The target was a ParE-like toxin domain-containing protein from Acidobacteriota, or possibly one domain of it: MNRLRSFLTPGFRKLYGELPEHVQRQADEKYRLFRENPFHPPLEFQTKGKVWTVAIGRSYRAIARRIDDELHWVWTGSHEAYNSILKRFK

The starting binder was a nanobody (VHH) of 118 residues: EVQLQASGGGLVQPGGSLRLSCAASGIISNIILMSWYRQAPGKQREVVATILRSGSTHYQDSVEGRFTISRDMAKNTVYLQMNSLKPEDTAVYFCNADILGDYIEEYWGQGTQVTVSS

The site spanned a helical surface of the target, including Asp28, Glu29, Tyr31, Arg32 and Arg35, and a strand running from Arg5 to Leu8. The nanobody's first two complementarity-determining regions, CDR1 and CDR2, lay against the helical surface. CDR3 reached both parts, pairing the backbone of its Ile104 with that of target Ser6. Residues are numbered sequentially along each chain, not by an antibody scheme.

All complexes were modeled, and all binding outcomes were predicted from them rather than measured. Each variant was made from and compared with the parent sequence, meaning the best design up to that point.

Predicted binding by the p.Leu100Tyr variant trailed that of the parent sequence. In CDR3, Leu100 had rested against target Leu8 and Arg13. Tyrosine kept the Leu8 contact and formed hydrogen bonds to target Tyr16 and Asp28, but other contacts along the loop disappeared, including the salt bridge from binder Asp98 to target Arg3. The larger ring may have made its new bonds at the expense of its neighbors' fit.

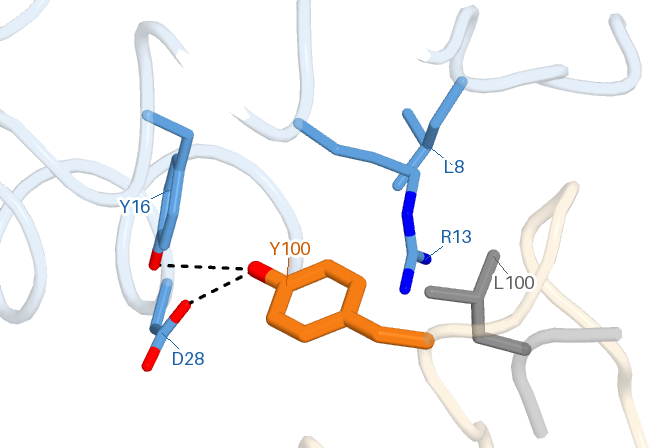
The p.Leu100Tyr substitution, with the old side chain in gray, the new one in orange, and target Leu8, Arg13, Tyr16 and Asp28 in blue. The close-ups each come from a single predicted structure, whose polar contacts are dashed; a bond that most other predictions lack is treated as absent in the text.

Carrying p.Asn96Ser, the nanobody was predicted to bind more strongly than the parent sequence. Asn96, at the base of CDR3, had formed a hydrogen bond to target Arg35, which serine only grazed in this model. No new contact explained the gain, although a smaller polar residue may have left more room for the arginine. The substitution was carried forward.

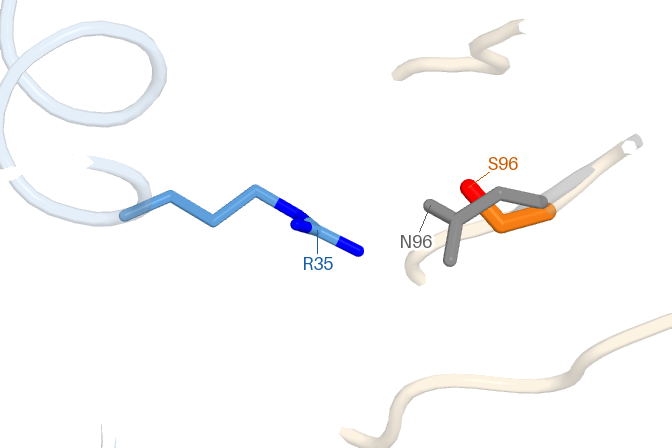
The p.Asn96Ser substitution beside target Arg35.

With p.Glu106Tyr, computed binding moved downward. Glu106 in CDR3 had lain against target Arg35 and formed a salt bridge with it, whereas tyrosine made only glancing contact with target Tyr31 and Arg35. In this background, the ring apparently offered too little packing to replace what glutamate had supplied.

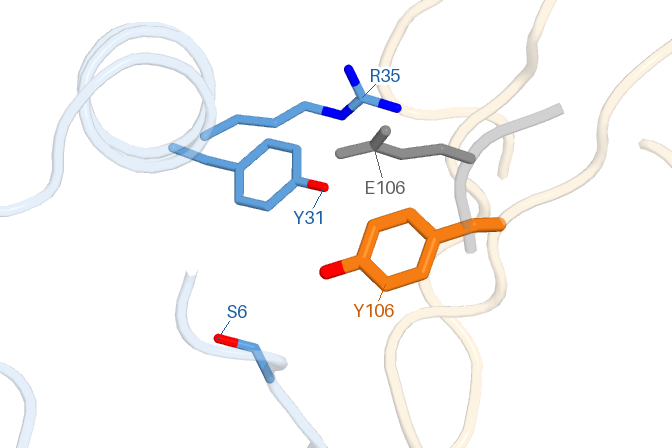
The p.Glu106Tyr substitution with target Ser6, Tyr31 and Arg35.

Modeled binding by the p.Ser56Arg variant fell short of that of the parent sequence. A hydrogen bond from CDR2 Ser56 to target Glu29 became a salt bridge, and binder Tyr37 gained contact with target Glu36. These contacts did not explain the decline, though an exposed charge pair often barely repays the cost of shedding water and immobilizing a long side chain.

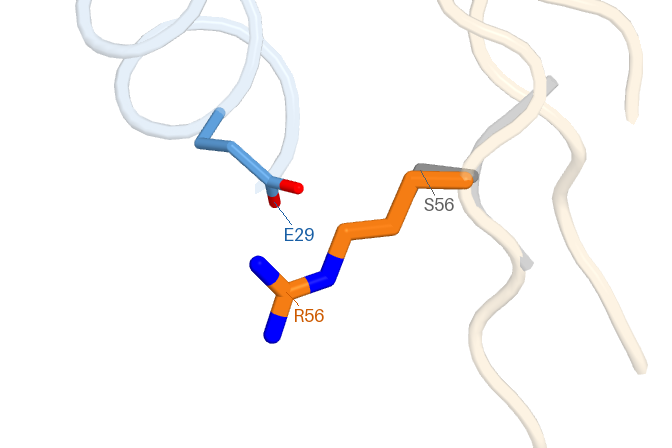
The p.Ser56Arg substitution beside target Glu29.

With p.Leu100Ile, the nanobody was expected to be a stronger binder than the parent sequence. Isoleucine met target Leu8 as leucine had, while binder Tyr103 and Ile104 regained packing against target Ser6 that had lapsed with p.Asn96Ser. Isoleucine branches at the beta carbon and favors an extended backbone, which may have helped CDR3 settle along the target strand. This substitution joined p.Asn96Ser in the parent sequence.

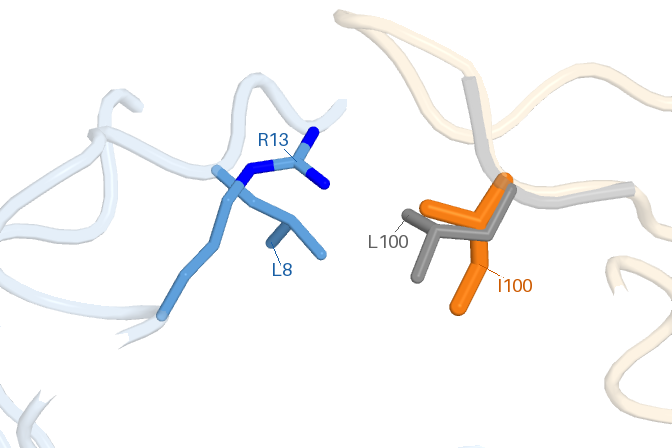
The p.Leu100Ile substitution with target Leu8 and Arg13.

For p.Tyr103Asp, the direction of predicted binding was sharply downward. Tyr103 in CDR3 had packed against target Arg5, Ser6, Phe7 and Glu70, with a hydrogen bond to Glu70. Aspartate retained only the Phe7 contact. It probably suffered both from losing the broad aromatic surface and from bringing a negative charge near the target's glutamate.

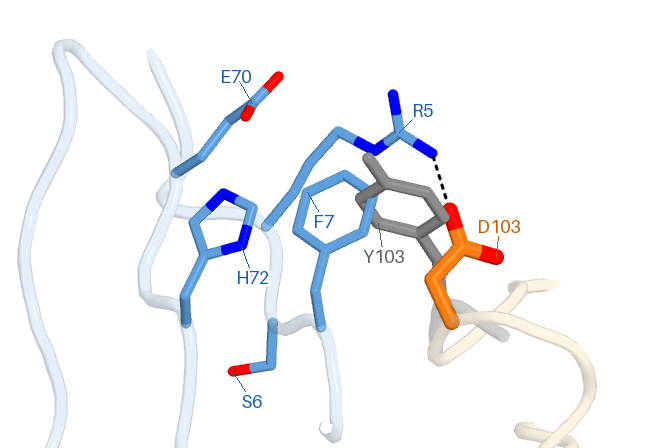
The p.Tyr103Asp substitution among target Arg5, Ser6, Phe7, Glu70 and His72.

Computed binding by the p.Arg53Glu variant lagged far behind that of the parent sequence. Arg53 in CDR2 had made a salt bridge to target Asp28 and a hydrogen bond to target Tyr16. The variant could not be placed reliably on the target, so its contacts were unknown. Repulsion between the new glutamate and target Asp28 was a plausible cause.

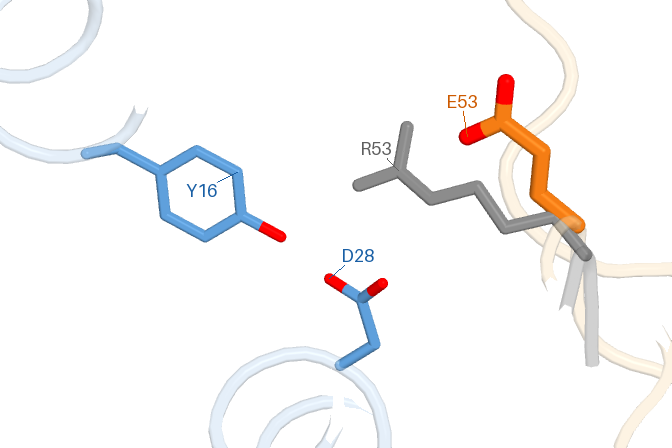
The p.Arg53Glu substitution with target Tyr16 and Asp28.

Carrying p.His58Asn and p.Ile100Leu together, the nanobody was predicted to bind more weakly than the parent sequence. His58 in CDR2 had engaged target Glu29 and Arg32 through both packing and hydrogen bonds, but asparagine held only Arg32. The restored leucine in CDR3 added contact with target Arg13, yet reversed an earlier favorable substitution. Either change could have contributed, and their shares could not be separated.

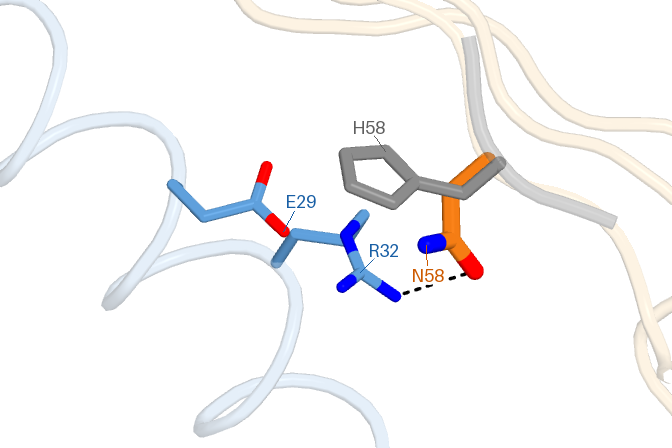
The p.His58Asn substitution with target Glu29 and Arg32.

With p.Gly101Glu, predicted binding showed no clear movement. This CDR3 position formed a hydrogen bond to target Arg13 through its backbone, which glutamate could do as well as glycine. Binder Asp102 gained a backbone hydrogen bond to the same arginine, but the new carboxylate found no partner. The parent sequence kept its glycine.

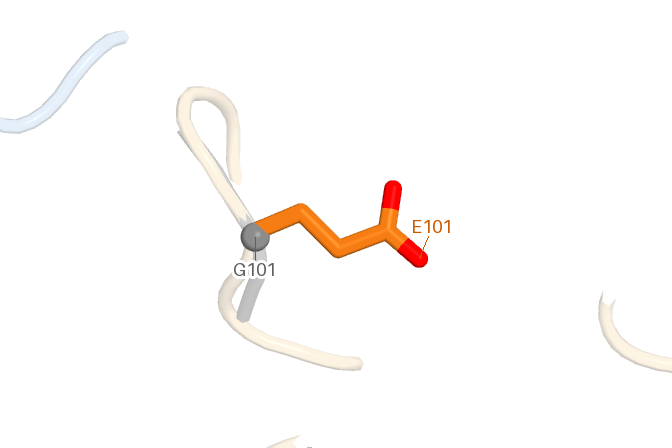
The p.Gly101Glu substitution, with no target residue near enough to be drawn.

When p.Glu106Tyr was tried on the parent sequence containing Ile100, modeled binding resembled that of the parent. Glutamate's salt bridges to target Arg3 and Arg35 were lost, as was a hydrogen bond that binder Ser96 had by then formed with Arg35. This time, however, tyrosine packed against Arg35, perhaps compensating as it had not before. The substitution was not retained.

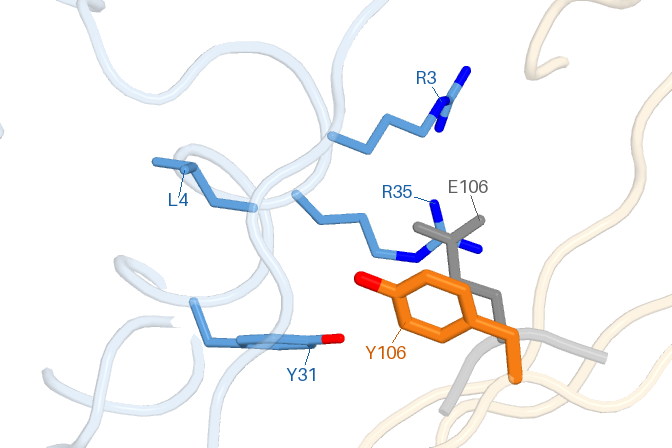
The p.Glu106Tyr substitution among target Arg3, Leu4, Tyr31 and Arg35.

Bearing p.Leu52Met and p.Glu106Ser, the nanobody was expected to bind more strongly than the parent sequence. In CDR2, methionine preserved leucine's contacts with target Asp28 and Glu29 and also reached Arg32. In CDR3, serine gave up the salt bridges to target Arg3 and Arg35. Elsewhere, binder Ser35 gained a hydrogen bond to target Arg35, and binder Tyr37 met target Met1. Flexible methionine may have fitted the helix better, or small serine may have made room for its neighbors. Neither was tested alone, and both were carried forward.

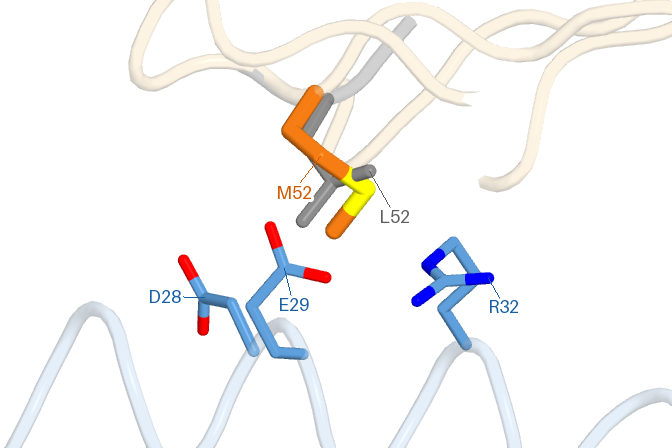
The p.Leu52Met substitution with target Asp28, Glu29 and Arg32.

The p.Asp98His substitution sent computed binding steeply downward. Asp98 in CDR3 had sat against target Tyr31 and Arg35, forming a hydrogen bond with the first and a salt bridge with the second. Modeling gave no trustworthy arrangement of the variant complex. Histidine, being bulkier and lacking the negative charge, presumably could not fill the same role.

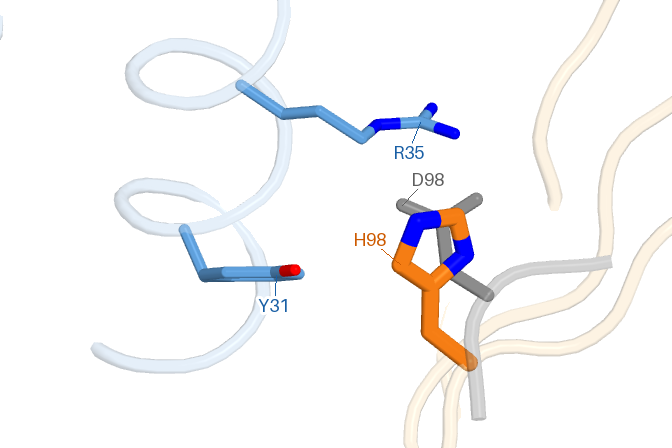
The p.Asp98His substitution with target Tyr31 and Arg35.

Predicted binding by the variant combining p.Tyr103Asp and p.Glu105Thr fell far below that of the parent sequence. Aspartate again kept only target Phe7 among the tyrosine's partners. Threonine, further along CDR3, lost glutamate's salt bridge to target Arg5 and made no lasting contact of its own. Because p.Tyr103Asp alone had already caused a large predicted loss, the cost of p.Glu105Thr remained uncertain.

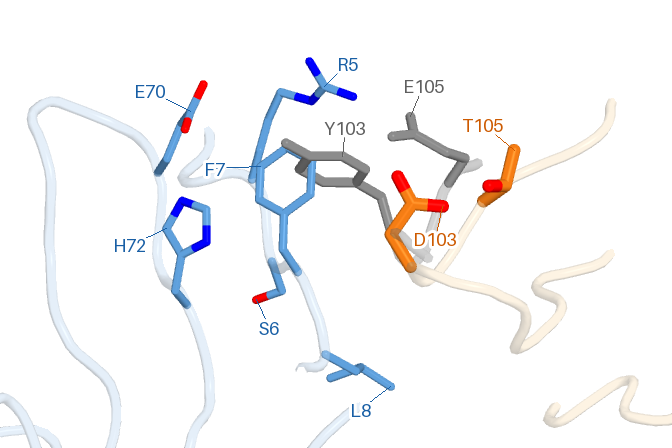
The p.Tyr103Asp and p.Glu105Thr substitutions with target Arg5, Ser6, Phe7, Leu8, Glu70 and His72.

Carrying p.Ile100Val, the nanobody was predicted to bind much like the parent sequence. In this parent, Ile100 only brushed target Leu8 and Arg13, and valine still brushed Leu8, while binder Asp102 gained a salt bridge to Arg13. Since valine is also beta-branched, the result fitted the idea that loop shape mattered more here than direct contact. Isoleucine stayed.

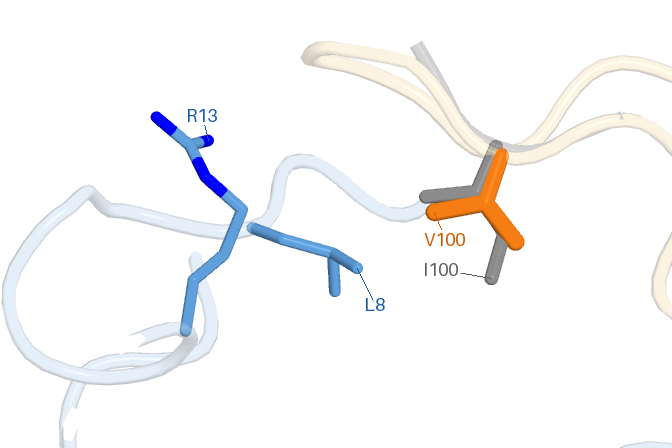
The p.Ile100Val substitution with target Leu8 and Arg13.

For p.Ser54Leu, the shift in modeled binding was large and downward. Like serine, leucine at this CDR2 position lay against target Arg25, and it added a backbone hydrogen bond there. Further away, binder Ser35 lost its bond to target Arg35, and binder Tyr37 parted from target Met1, though other contacts appeared. These exchanges did not readily explain so large a loss, but a bulky hydrophobic group may have been ill suited to the polar surroundings.

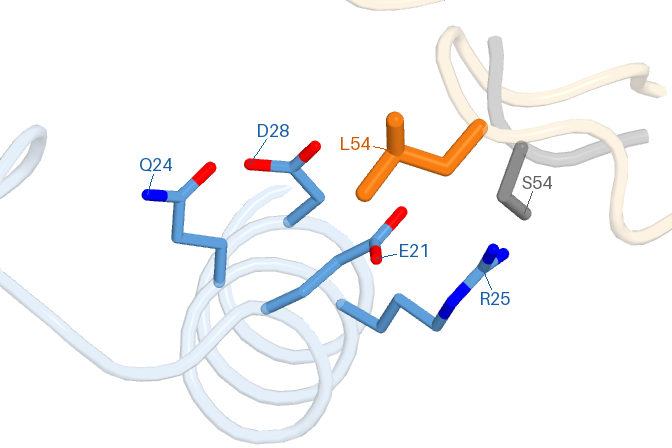
The p.Ser54Leu substitution among target Glu21, Gln24, Arg25 and Asp28.

Computed binding by the variant with p.Met52Phe and p.His58Tyr trailed that of the parent sequence. Phenylalanine touched the same target residues as methionine. Tyrosine still leaned on target Arg32, but lost histidine's packing against Glu29 and its hydrogen bonds to both. Binder Asp102 also lost its backbone bonds to target Leu8 and Arg13. The larger rings in CDR2 may have shifted the nanobody, although neither could be blamed individually.

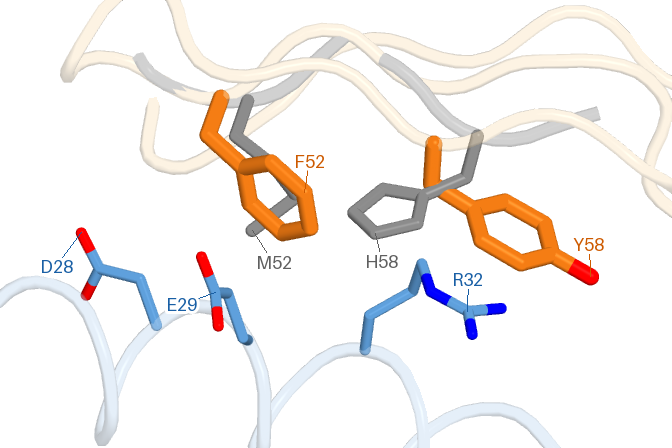
The p.Met52Phe and p.His58Tyr substitutions with target Asp28, Glu29 and Arg32.

With p.Tyr103Ile, the nanobody was expected to be a far weaker binder than the parent sequence. Isoleucine kept contact with target Arg5 and Phe7 but reached neither Ser6 nor Glu70, and the salt bridge from binder Glu105 to Arg5 disappeared. Taken with the aspartate variants, this suggested that the position needed tyrosine's flat ring, its hydroxyl or both, and that hydrophobicity alone was insufficient.

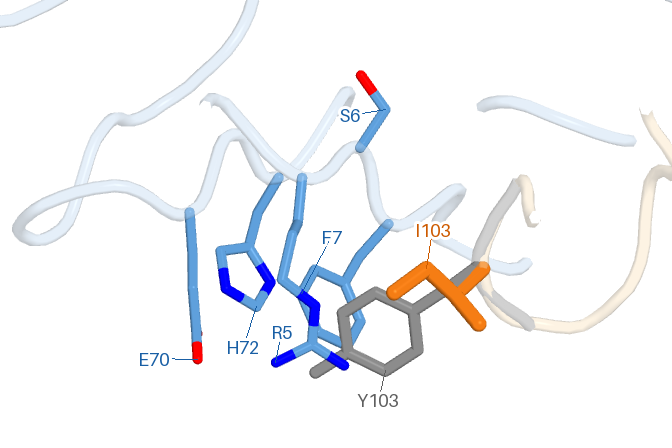
The p.Tyr103Ile substitution among target Arg5, Ser6, Phe7, Glu70 and His72.

Repeated on the current parent sequence, p.Ser56Arg left predicted binding essentially level. Binder Ser56 no longer had its hydrogen bond to target Glu29, and both serine and arginine merely skimmed that residue. With little to disturb, arginine was apparently better tolerated than before, but it was not retained.

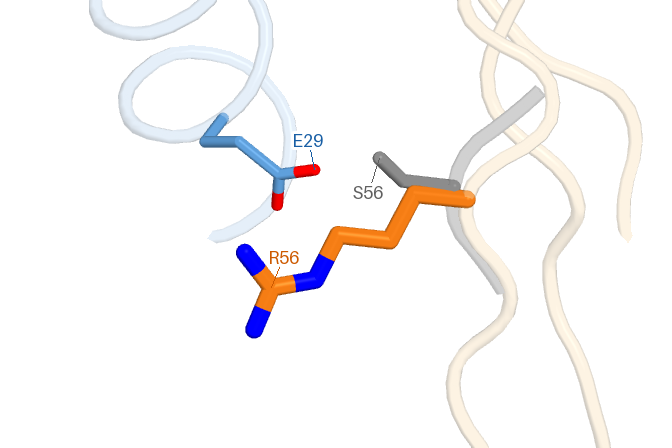
The p.Ser56Arg substitution near target Glu29.

The best design overall carried p.Leu52Met, p.Asn96Ser, p.Leu100Ile and p.Glu106Ser. It was predicted to bind far better than the starting nanobody, and its interface was modeled with confidence.

Its sequence was: EVQLQASGGGLVQPGGSLRLSCAASGIISNIILMSWYRQAPGKQREVVATIMRSGSTHYQDSVEGRFTISRDMAKNTVYLQMNSLKPEDTAVYFCSADIIGDYIESYWGQGTQVTVSS

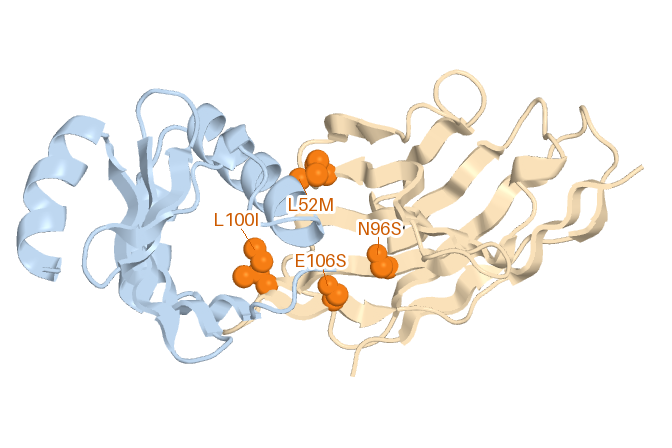
The whole final complex, with the target in pale blue, the binder in pale orange, and the side chains that differ from the start as orange spheres.

Taken together, the predictions favored a binder that held both the target's strand and its charged helical surface. Along the strand, they favored tyrosine at binder position 103, spanning target Arg5 to Phe7 and reaching Glu70, flanked by backbone pairing from binder Asp102 and Ile104. On the helical surface, they favored complementary charges, with binder Arg53 opposite target Asp28 and binder Asp98 opposite target Arg35. Binder Ile32 and Leu33, which were never varied, supplied hydrophobic packing around target Tyr31. Histidine at binder position 58 and methionine at 52 appeared to suit target Glu29 and Arg32, although that evidence came only from paired substitutions.

Around these anchors, the models preferred small polar side chains at binder positions 54 and 96 and a compact, beta-branched one at 100. They accepted serine at 106 alongside Met52, so a negative charge there seemed dispensable. The changes to avoid were reversing the charge at 53, replacing the acid at 98, removing the ring at 103, and adding bulk at 54 or 100. An extra hydrogen bond or salt bridge was not in itself a sign of better predicted binding, and had to be weighed against what happened across the rest of the interface.